# Substitutions in a nanobody against a GGDEF domain-containing protein

The target was a GGDEF domain-containing protein from a Gammaproteobacteria bacterium, possibly a single domain of it: MIRPAVARNRIGPLLDQLIIQLNGEGSATQAAWFRRIRRSLDSAHDDFEVLIPIQALSTTQAVGFCFSEDADVLINRILEKAAELAAEFEFDQSSERLKH

The starting binder was a 126-residue nanobody: DVQLVESGGGLVQAGGSLRLSCAASGFTGNTRSMYWGRQAPGKGREWVSGINVKQGFIAYASSVKGRFTISRDNAKNTLYLQMNNLKPEDTALYYCVKRTNPDDDDDDDDNYIDYWGQGTQVTVSS

Backbone model:
């Protein structure tokens, strides 16, 4: 079970750094995209609601944004942590079914 | 009063398609999220797909991603689940859940109410 506080602690600070970086580069549209994700992460109350912003992060490359090298470093680190959290969610859901 | 009514379930052959609807009526307050869950006979409940309303993001369980599509019609206050390429393991009672803030627009507050539908049966034969 992914707790929202764990997801916020692992990803939140990196999202904040990325938003600051993007705003400093004048990439307001990209910053707004990640700010929406940050808000979704903050408002999640259970593991199901926290999965929503985690999966939104996985679509970052499909949105069609171009990122600077500095922003890419932060994004790749964020995506790695998001993938780990998503894998934990799927494992926990499978374990609940096996207990029956 | 408040009501969630699922429809669109039924018996279908593997590889087939169904579209589920969850009609919401009588609600006041802000919707923060809606989702579909399912429960197969003799098993625990499984989260299937959800949408957060304010940010507009959608997510799917890995078991259904690429086959199922969630959508919402705000004018009709209805949540949909389009299920394609159905498999016998998709057999379950499918239910929708609506999470609301009753009189408050503070999304960070733990003051929310979950409303549950009674579910609609989907049976996929091999």
């Amino acid at each position: 079970m992914i707790r929202p506080a764990v997801a916020r602690n692992r990803i939140g600070p990196l999202l904040d750094q990325l938003i600051i970086q993007l705003n400093g580069e004048g990439s307001a549209t990209q910053a707004a995209w990640f700010r929406r994700i940050r808000r979704s992460l903050d408002s999640a109350h259970d593991d199901f609601e926290v999965l929503i912003p985690i999966q939104a992060l996985s679509t970052t490359q499909a949105v069609g944004f171009c990122f600077s090298e500095d922003a890419d470093v932060l994004i790749n680190r964020i995506l790695e942590k998001a993938a780990e959290l998503a894998a934990e969610f799927e494992f926990d859901q499978s374990s609940e079914r096996l207990k029956h | 009063d408040v009501q969630l009514v699922e429809s669109g379930g039924g018996l279908v052959q593997a590889g087939g398609s169904l579209r589920l609807s969850c009609a919401a009526s009588g609600f006041t307050g802000n919707t923060r999220s809606m989702y579909w869950g399912r429960q197969a006979p003799g098993k625990g409940r499984e989260w299937v797909s959800g949408i957060n309303v304010k940010q507009g993001f959608i997510a799917y369980a890995s078991s259904v991603k690429g086959r199922f599509t969630i959508s919402r019609d705000n004018a009709k206050n209805t949540l949909y689940l389009q299920m394609n390429n159905l498999k016998p393991e998709d057999t379950a009672l499918y239910y929708c859940v609506k999470r609301t803030n009753p009189d408050d627009d503070d999304d960070d507050d733990d003051n929310y109410i979950d409303y549950w539908g009674q579910g609609t049966q989907v049976t996929v034969s091999s």

The site was mostly helical. Binder CDR2 lay against target W33, I37, S40, I52 and A56, while CDR1 and CDR3 met target H45, D46 and E49. The binder's framework reached target F48, E90 and R97. Numbering is sequential along each chain.

All structures and effects on binding described here came from prediction, not from experiment. Each variant was built on the running best and replaced it only if predicted to be better.

## N52S/D108G

With N52S/D108G, computed binding went down, and the model could not place the binder reliably. In CDR2, N52 had hydrogen-bonded to target S40 and packed against target I52, whereas D108 in CDR3 only grazed the target. Serine may have been too short to do the same job, though neither substitution was tested alone.

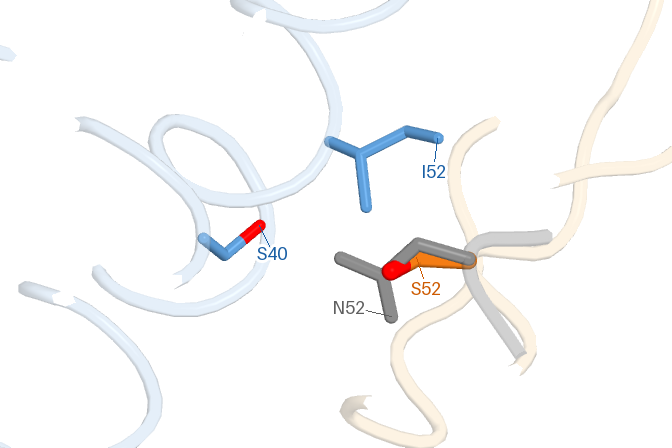
N52S is shown with target S40 and I52, with the old side chain gray, the new one orange and target residues blue. Only one of the repeated predictions is pictured each time, with dashes for its possible hydrogen bonds; the text counts only contacts that most of the models share.

## I51V/I58V

Predicted affinity increased with I51V/I58V, which became the running best. Both CDR2 positions brushed target I52 before and after, and position 58 also brushed target Q55. Each side chain lost a methylene group, but the contacts did not explain the gain.

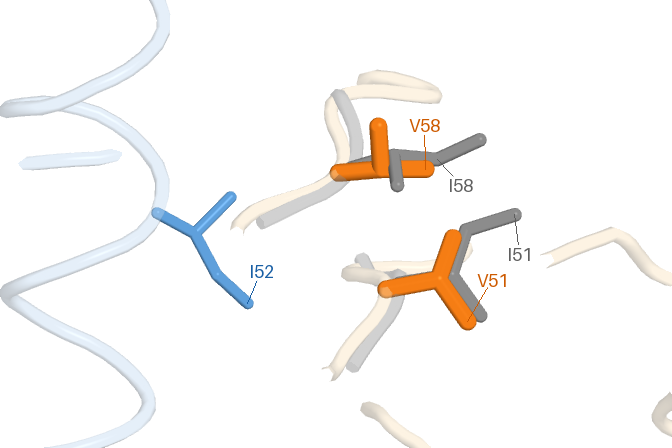
I51V and I58V are shown near target I52.

## D110E/Y112F

The CDR3 pair D110E/Y112F was predicted to be harmless. E110 lost the hydrogen bond and packing that aspartate had made with target H45, while F112 still packed there. Neither that bond nor the tyrosine hydroxyl seemed essential.

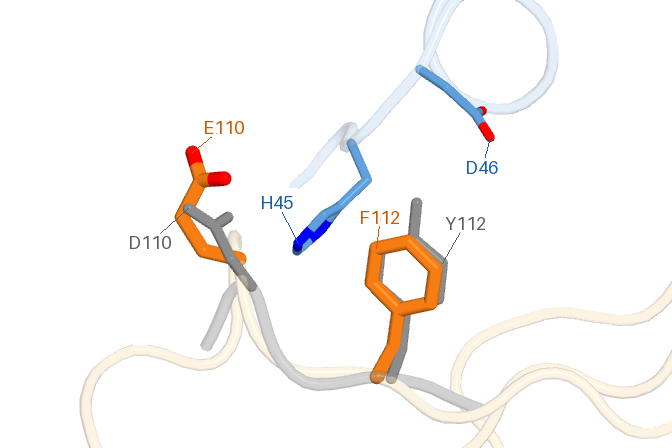
D110E and Y112F are shown with target H45 and D46.

## Y35F/A59G

The modelled interface deteriorated sharply with Y35F/A59G, leaving no dependable pose. Y35 in CDR1 had packed against target F48, and A59 in CDR2 against target L51, I52 and Q55. Glycine removes a methyl group and loosens the backbone, a plausible cost on this largely nonpolar patch, but the missing tyrosine hydroxyl could also have mattered.

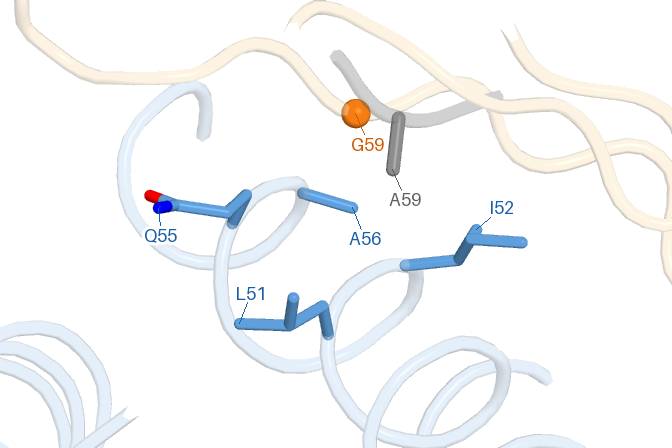
A59G is shown with target L51, I52, Q55 and A56.

## F57Y

F57Y was predicted to be very harmful, and no convincing complex emerged. The CDR2 phenylalanine had nestled among target W33, R36, I37, S40 and A56. Tyrosine adds only a hydroxyl, which suggests that this pocket lacked room or a partner for a polar tip.

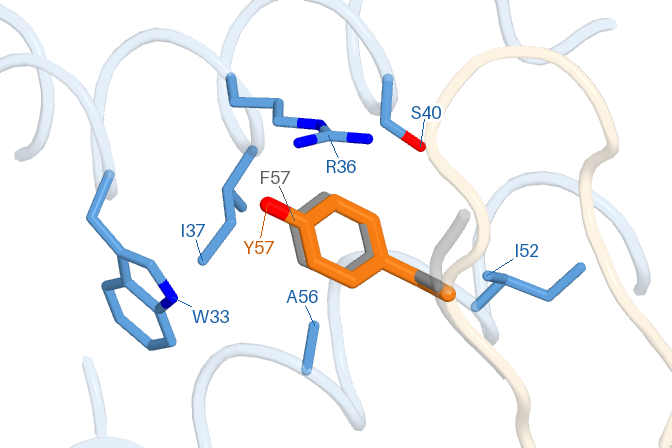
F57Y is shown among target W33, R36, I37, S40, I52 and A56.

## F57L/D108G

Computed binding held steady with F57L/D108G. Leucine kept the nonpolar contacts with target W33, I37 and A56 but lost target R36 and S40, and binder N52 lost its hydrogen bond. G108 gained a backbone hydrogen bond to target H45. Either leucine was an adequate filler, or the new bond offset a loss.

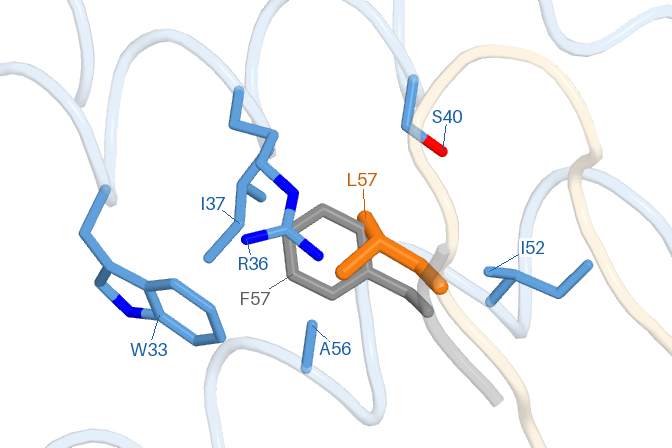
F57L is shown among target W33, R36, I37, S40, I52 and A56.

## Y112H

Y112H left predicted affinity about the same. The smaller ring only skimmed target H45, and binder R32 lost its hydrogen bond to the backbone of target S43. Both contacts appeared dispensable.

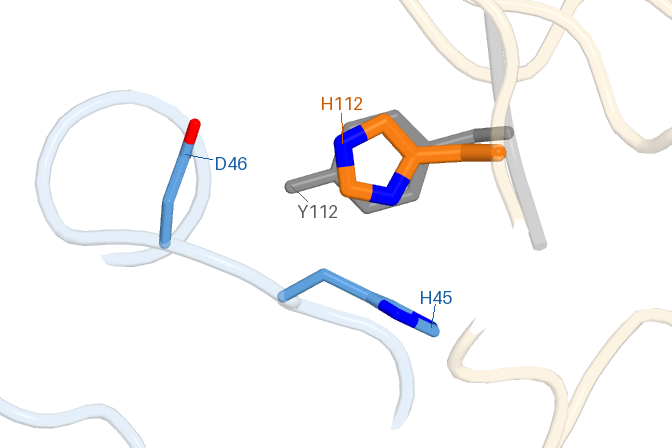
Y112H is shown beside target H45 and D46.

## G50P/Q55L

The G50P/Q55L variant was predicted to bind far more weakly, with no trustworthy placement. In CDR2, G50 had lightly touched target I52, while binder Q55 packed on target S40 and hydrogen-bonded through its backbone to target R36. Proline could have distorted the strand, or leucine could have suited these polar neighbours poorly.

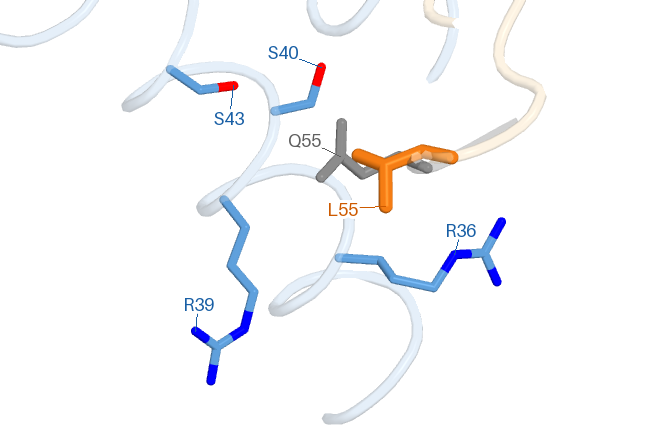
Q55L is shown with target R36, R39, S40 and S43, with the variant overlaid on the earlier design's pose.

## V51I/Y112R

V51I/Y112R made little difference to computed binding. The restored isoleucine grazed target I52 as valine had, and R112 packed on target H45, although binder D109 lost its backbone hydrogen bond there. This hinted that V51 was not essential to the earlier gain.

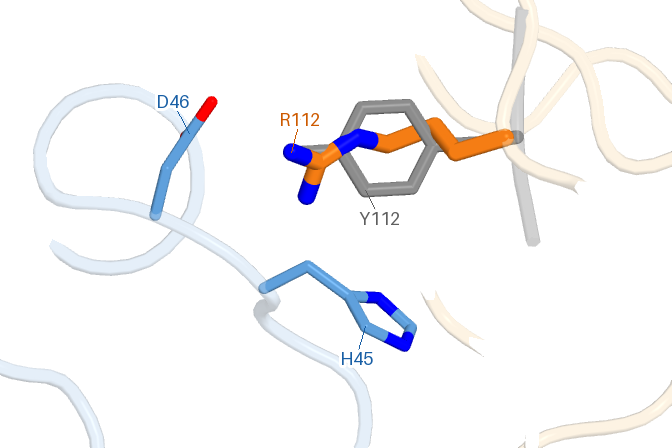
Y112R is shown beside target H45 and D46.

## Y35K

Y35K improved the modelled interface and became the running best. Lysine kept the packing against target F48 and added a salt bridge to target D46. Its hydrocarbon stem and charged tip probably suited a spot where an aromatic ring adjoins acidic residues. Binder A59 also gained contact with target F48, while binder W47 lost target L51 and binder R32 lost its bond to target S43.

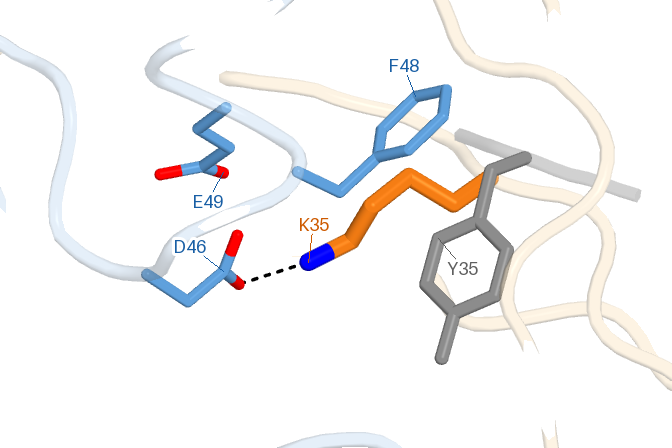
Y35K is shown with target D46, F48 and E49.

## S33G/Y112S

Predicted affinity stayed level with S33G/Y112S. In CDR1, G33 gave up serine's hydrogen bond to target E49, and S112 retained little contact with target H45. Neighbours rearranged: binder K35 now packed on target E49 and binder R99 on target H45, while binder R38 approached the like-charged target R97. Neither original side chain looked indispensable.

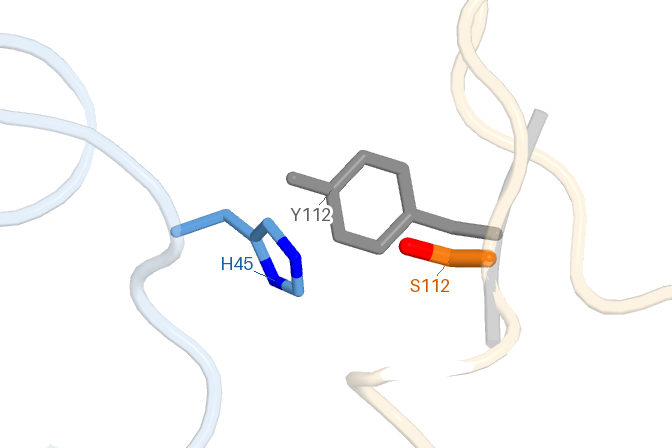
Y112S is shown beside target H45.

## R32K/N52Y

Computed binding fell steeply with R32K/N52Y. In CDR1, K32 kept a hydrogen bond to target H45 and added one to the backbone of target S43, plus a salt bridge to target E49. Y52 packed on target S40, E49, I52 and P53 and bonded to the backbone of E49, but lost the hydrogen bond to S40. Binder Q55 also lost its packing on target S40. These richer contacts did not explain the drop, though tyrosine may have been too bulky.

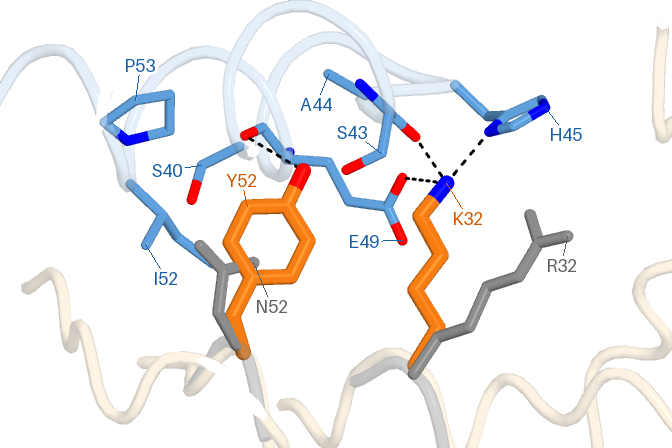
R32K and N52Y are shown with target S40, S43, A44, H45, E49, I52 and P53.

## F57Y with K35 in place

On this newer background, F57Y was again predicted to bind much more weakly. Phenylalanine's contacts from target W33 to A56 gave way to an uncertain pose. The K35 salt bridge apparently could not compensate for a hydroxyl in the pocket.

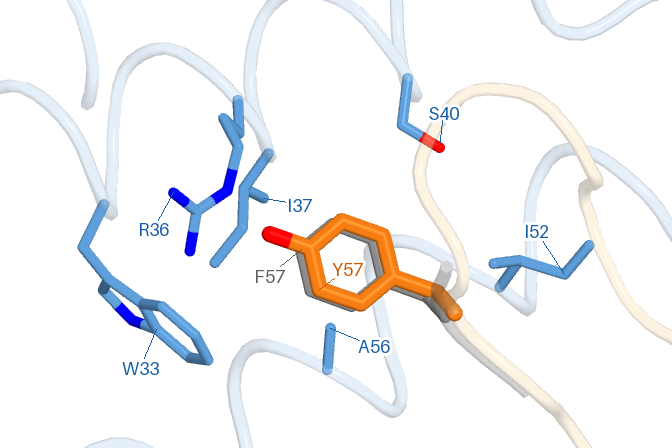
F57Y is shown with target W33, R36, I37, S40, I52 and A56.

## P102D/D114M

Computed binding went up with P102D/D114M, making it the running best. In CDR3, position 102 had no lasting target contact before or after, and M114 only brushed target D46. Binder R99 traded its salt bridge with target D46 for a hydrogen bond to the backbone of target S43 and packing on target H45. Binder K35 gained packing on target E49, while binder R32 and D109 lost their bonds to target H45. Removing an acid near target D46 may have eased repulsion, but either substitution could have reshaped the loop.

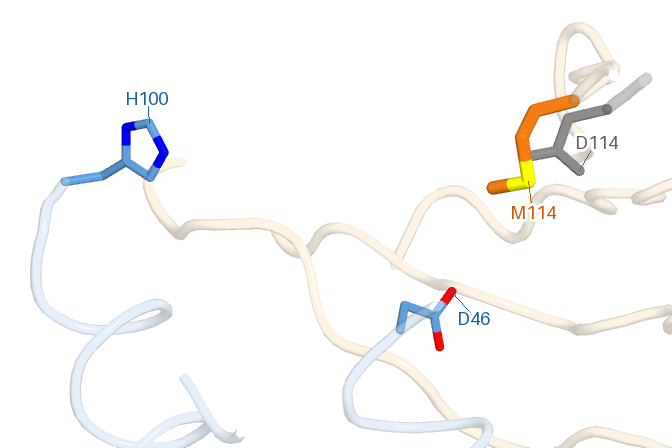
D114M is shown with target D46 and H100.

## F57L/R99M

F57L/R99M was predicted to be strongly harmful. Leucine again touched only target W33, I37 and A56. In CDR3, M99 lost arginine's salt bridge to target E49 and its contacts with target S43 and H45, and binder K35 stopped packing on target E49. Since leucine had been tolerated in another pairing, losing the arginine was the likelier cause, though this was not isolated.

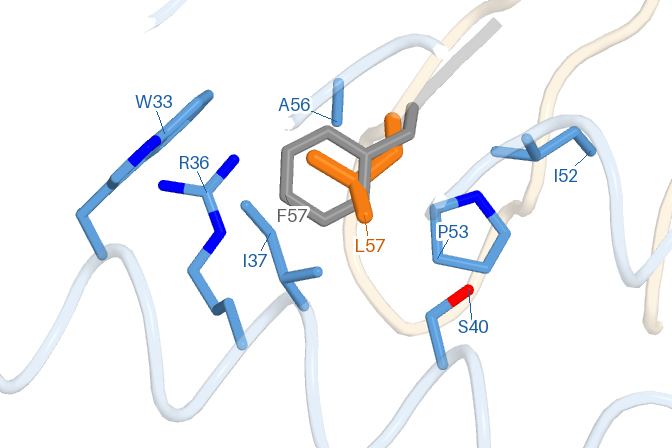
F57L is shown with target W33, R36, I37, S40, I52, P53 and A56.

## N52D/K54E

The N52D/K54E variant was predicted to bind more tightly and took over as the running best. D52 kept the hydrogen bond to target S40 and packed on it instead of target I52. Position 54, also in CDR2, made no persistent contact with either side chain. A more negative loop may have complemented target R36 and R39, although no salt bridge to them appeared.

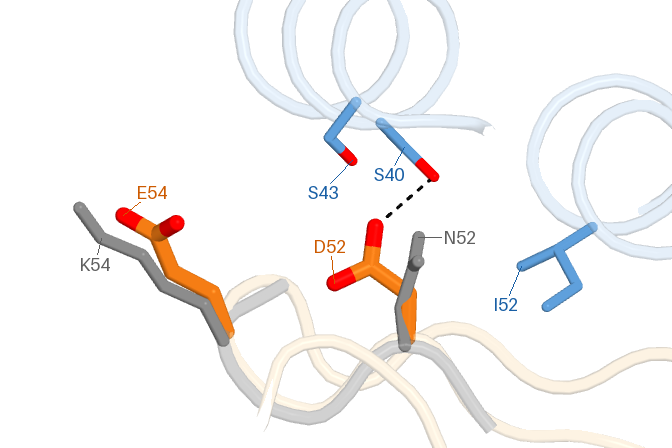
N52D and K54E are shown with target S40, S43 and I52.

## S33V/A59K

Predicted affinity decreased greatly with S33V/A59K, and the binder adopted a different pose. V33 lost the hydrogen bond to target E49 and only grazed target F48 and I52. K59 kept target F48 and L51 but lost target I52 and Q55. Glycine had already removed that hydrogen bond without apparent cost, so crowding by lysine or valine seemed the likelier explanation.

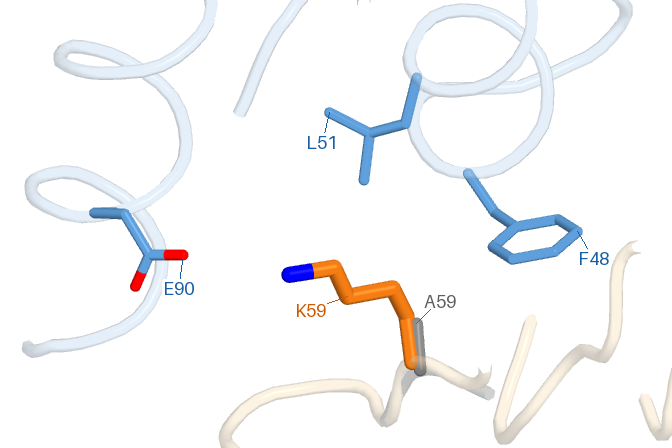
A59K is shown with target F48, L51 and E90, with the old binder overlaid on the new pose.

## F57I

F57I made the modelled interface deteriorate severely, and the pose shifted. Isoleucine kept target R36 and I37 but exchanged target S40 and A56 for I52. Despite new packing by binder S33 and W47, binder K35 lost its salt bridge to target D46, and binder E46 lost packing on target Q93 and R97. Isoleucine branches nearer the backbone than phenylalanine or leucine, so shape probably mattered as well as hydrophobicity.

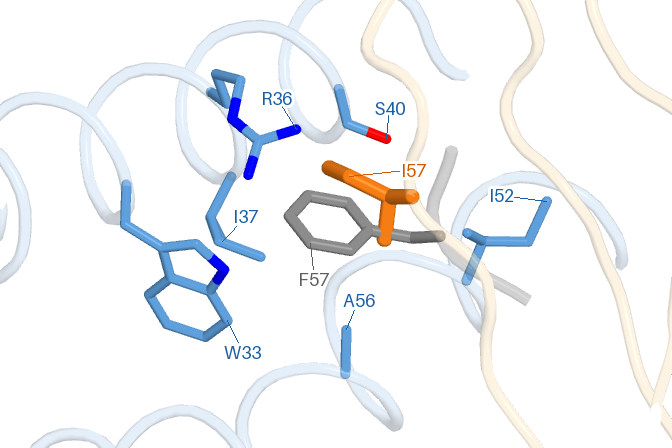
F57I is shown among target W33, R36, I37, S40, I52 and A56.

## The best design

The overall best carried Y35K, I51V, N52D, K54E, I58V, P102D and D114M. It had a confidently modelled interface and was predicted to bind far more tightly than the start.

Its sequence was: DVQLVESGGGLVQAGGSLRLSCAASGFTGNTRSMKWGRQAPGKGREWVSGVDVEQGFVAYASSVKGRFTISRDNAKNTLYLQMNNLKPEDTALYYCVKRTNDDDDDDDDDNYIMYWGQGTQVTVSS

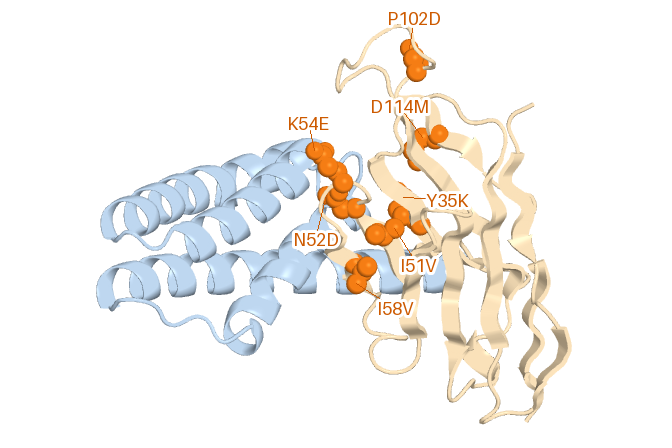
The final complex is shown with the target pale blue, the binder pale orange and side chains that differ from the start as orange spheres.

## What this target wants from a binder

The predictions favored phenylalanine at binder position 57, against target R36, I37, S40 and A56. Leucine was tolerated in one pairing, whereas tyrosine and isoleucine were strongly disfavored. They also favored positive side chains, binder K35 and R99, facing target D46 and E49, with the lysine's stem on target F48.

Evidence from paired substitutions pointed to aspartate or asparagine at binder position 52, bonding to target S40, and alanine at 59, against target F48, L51, I52 and Q55. Binder Q55 and framework residues E46, W47, Y60 and S62 completed the interface, though those framework positions were never varied. Position 112 accepted diverse side chains.

The predictions argued against serine or tyrosine at binder position 52, glycine or lysine at 59, methionine at 99 and the G50P/Q55L pair, although each verdict rested on a double substitution.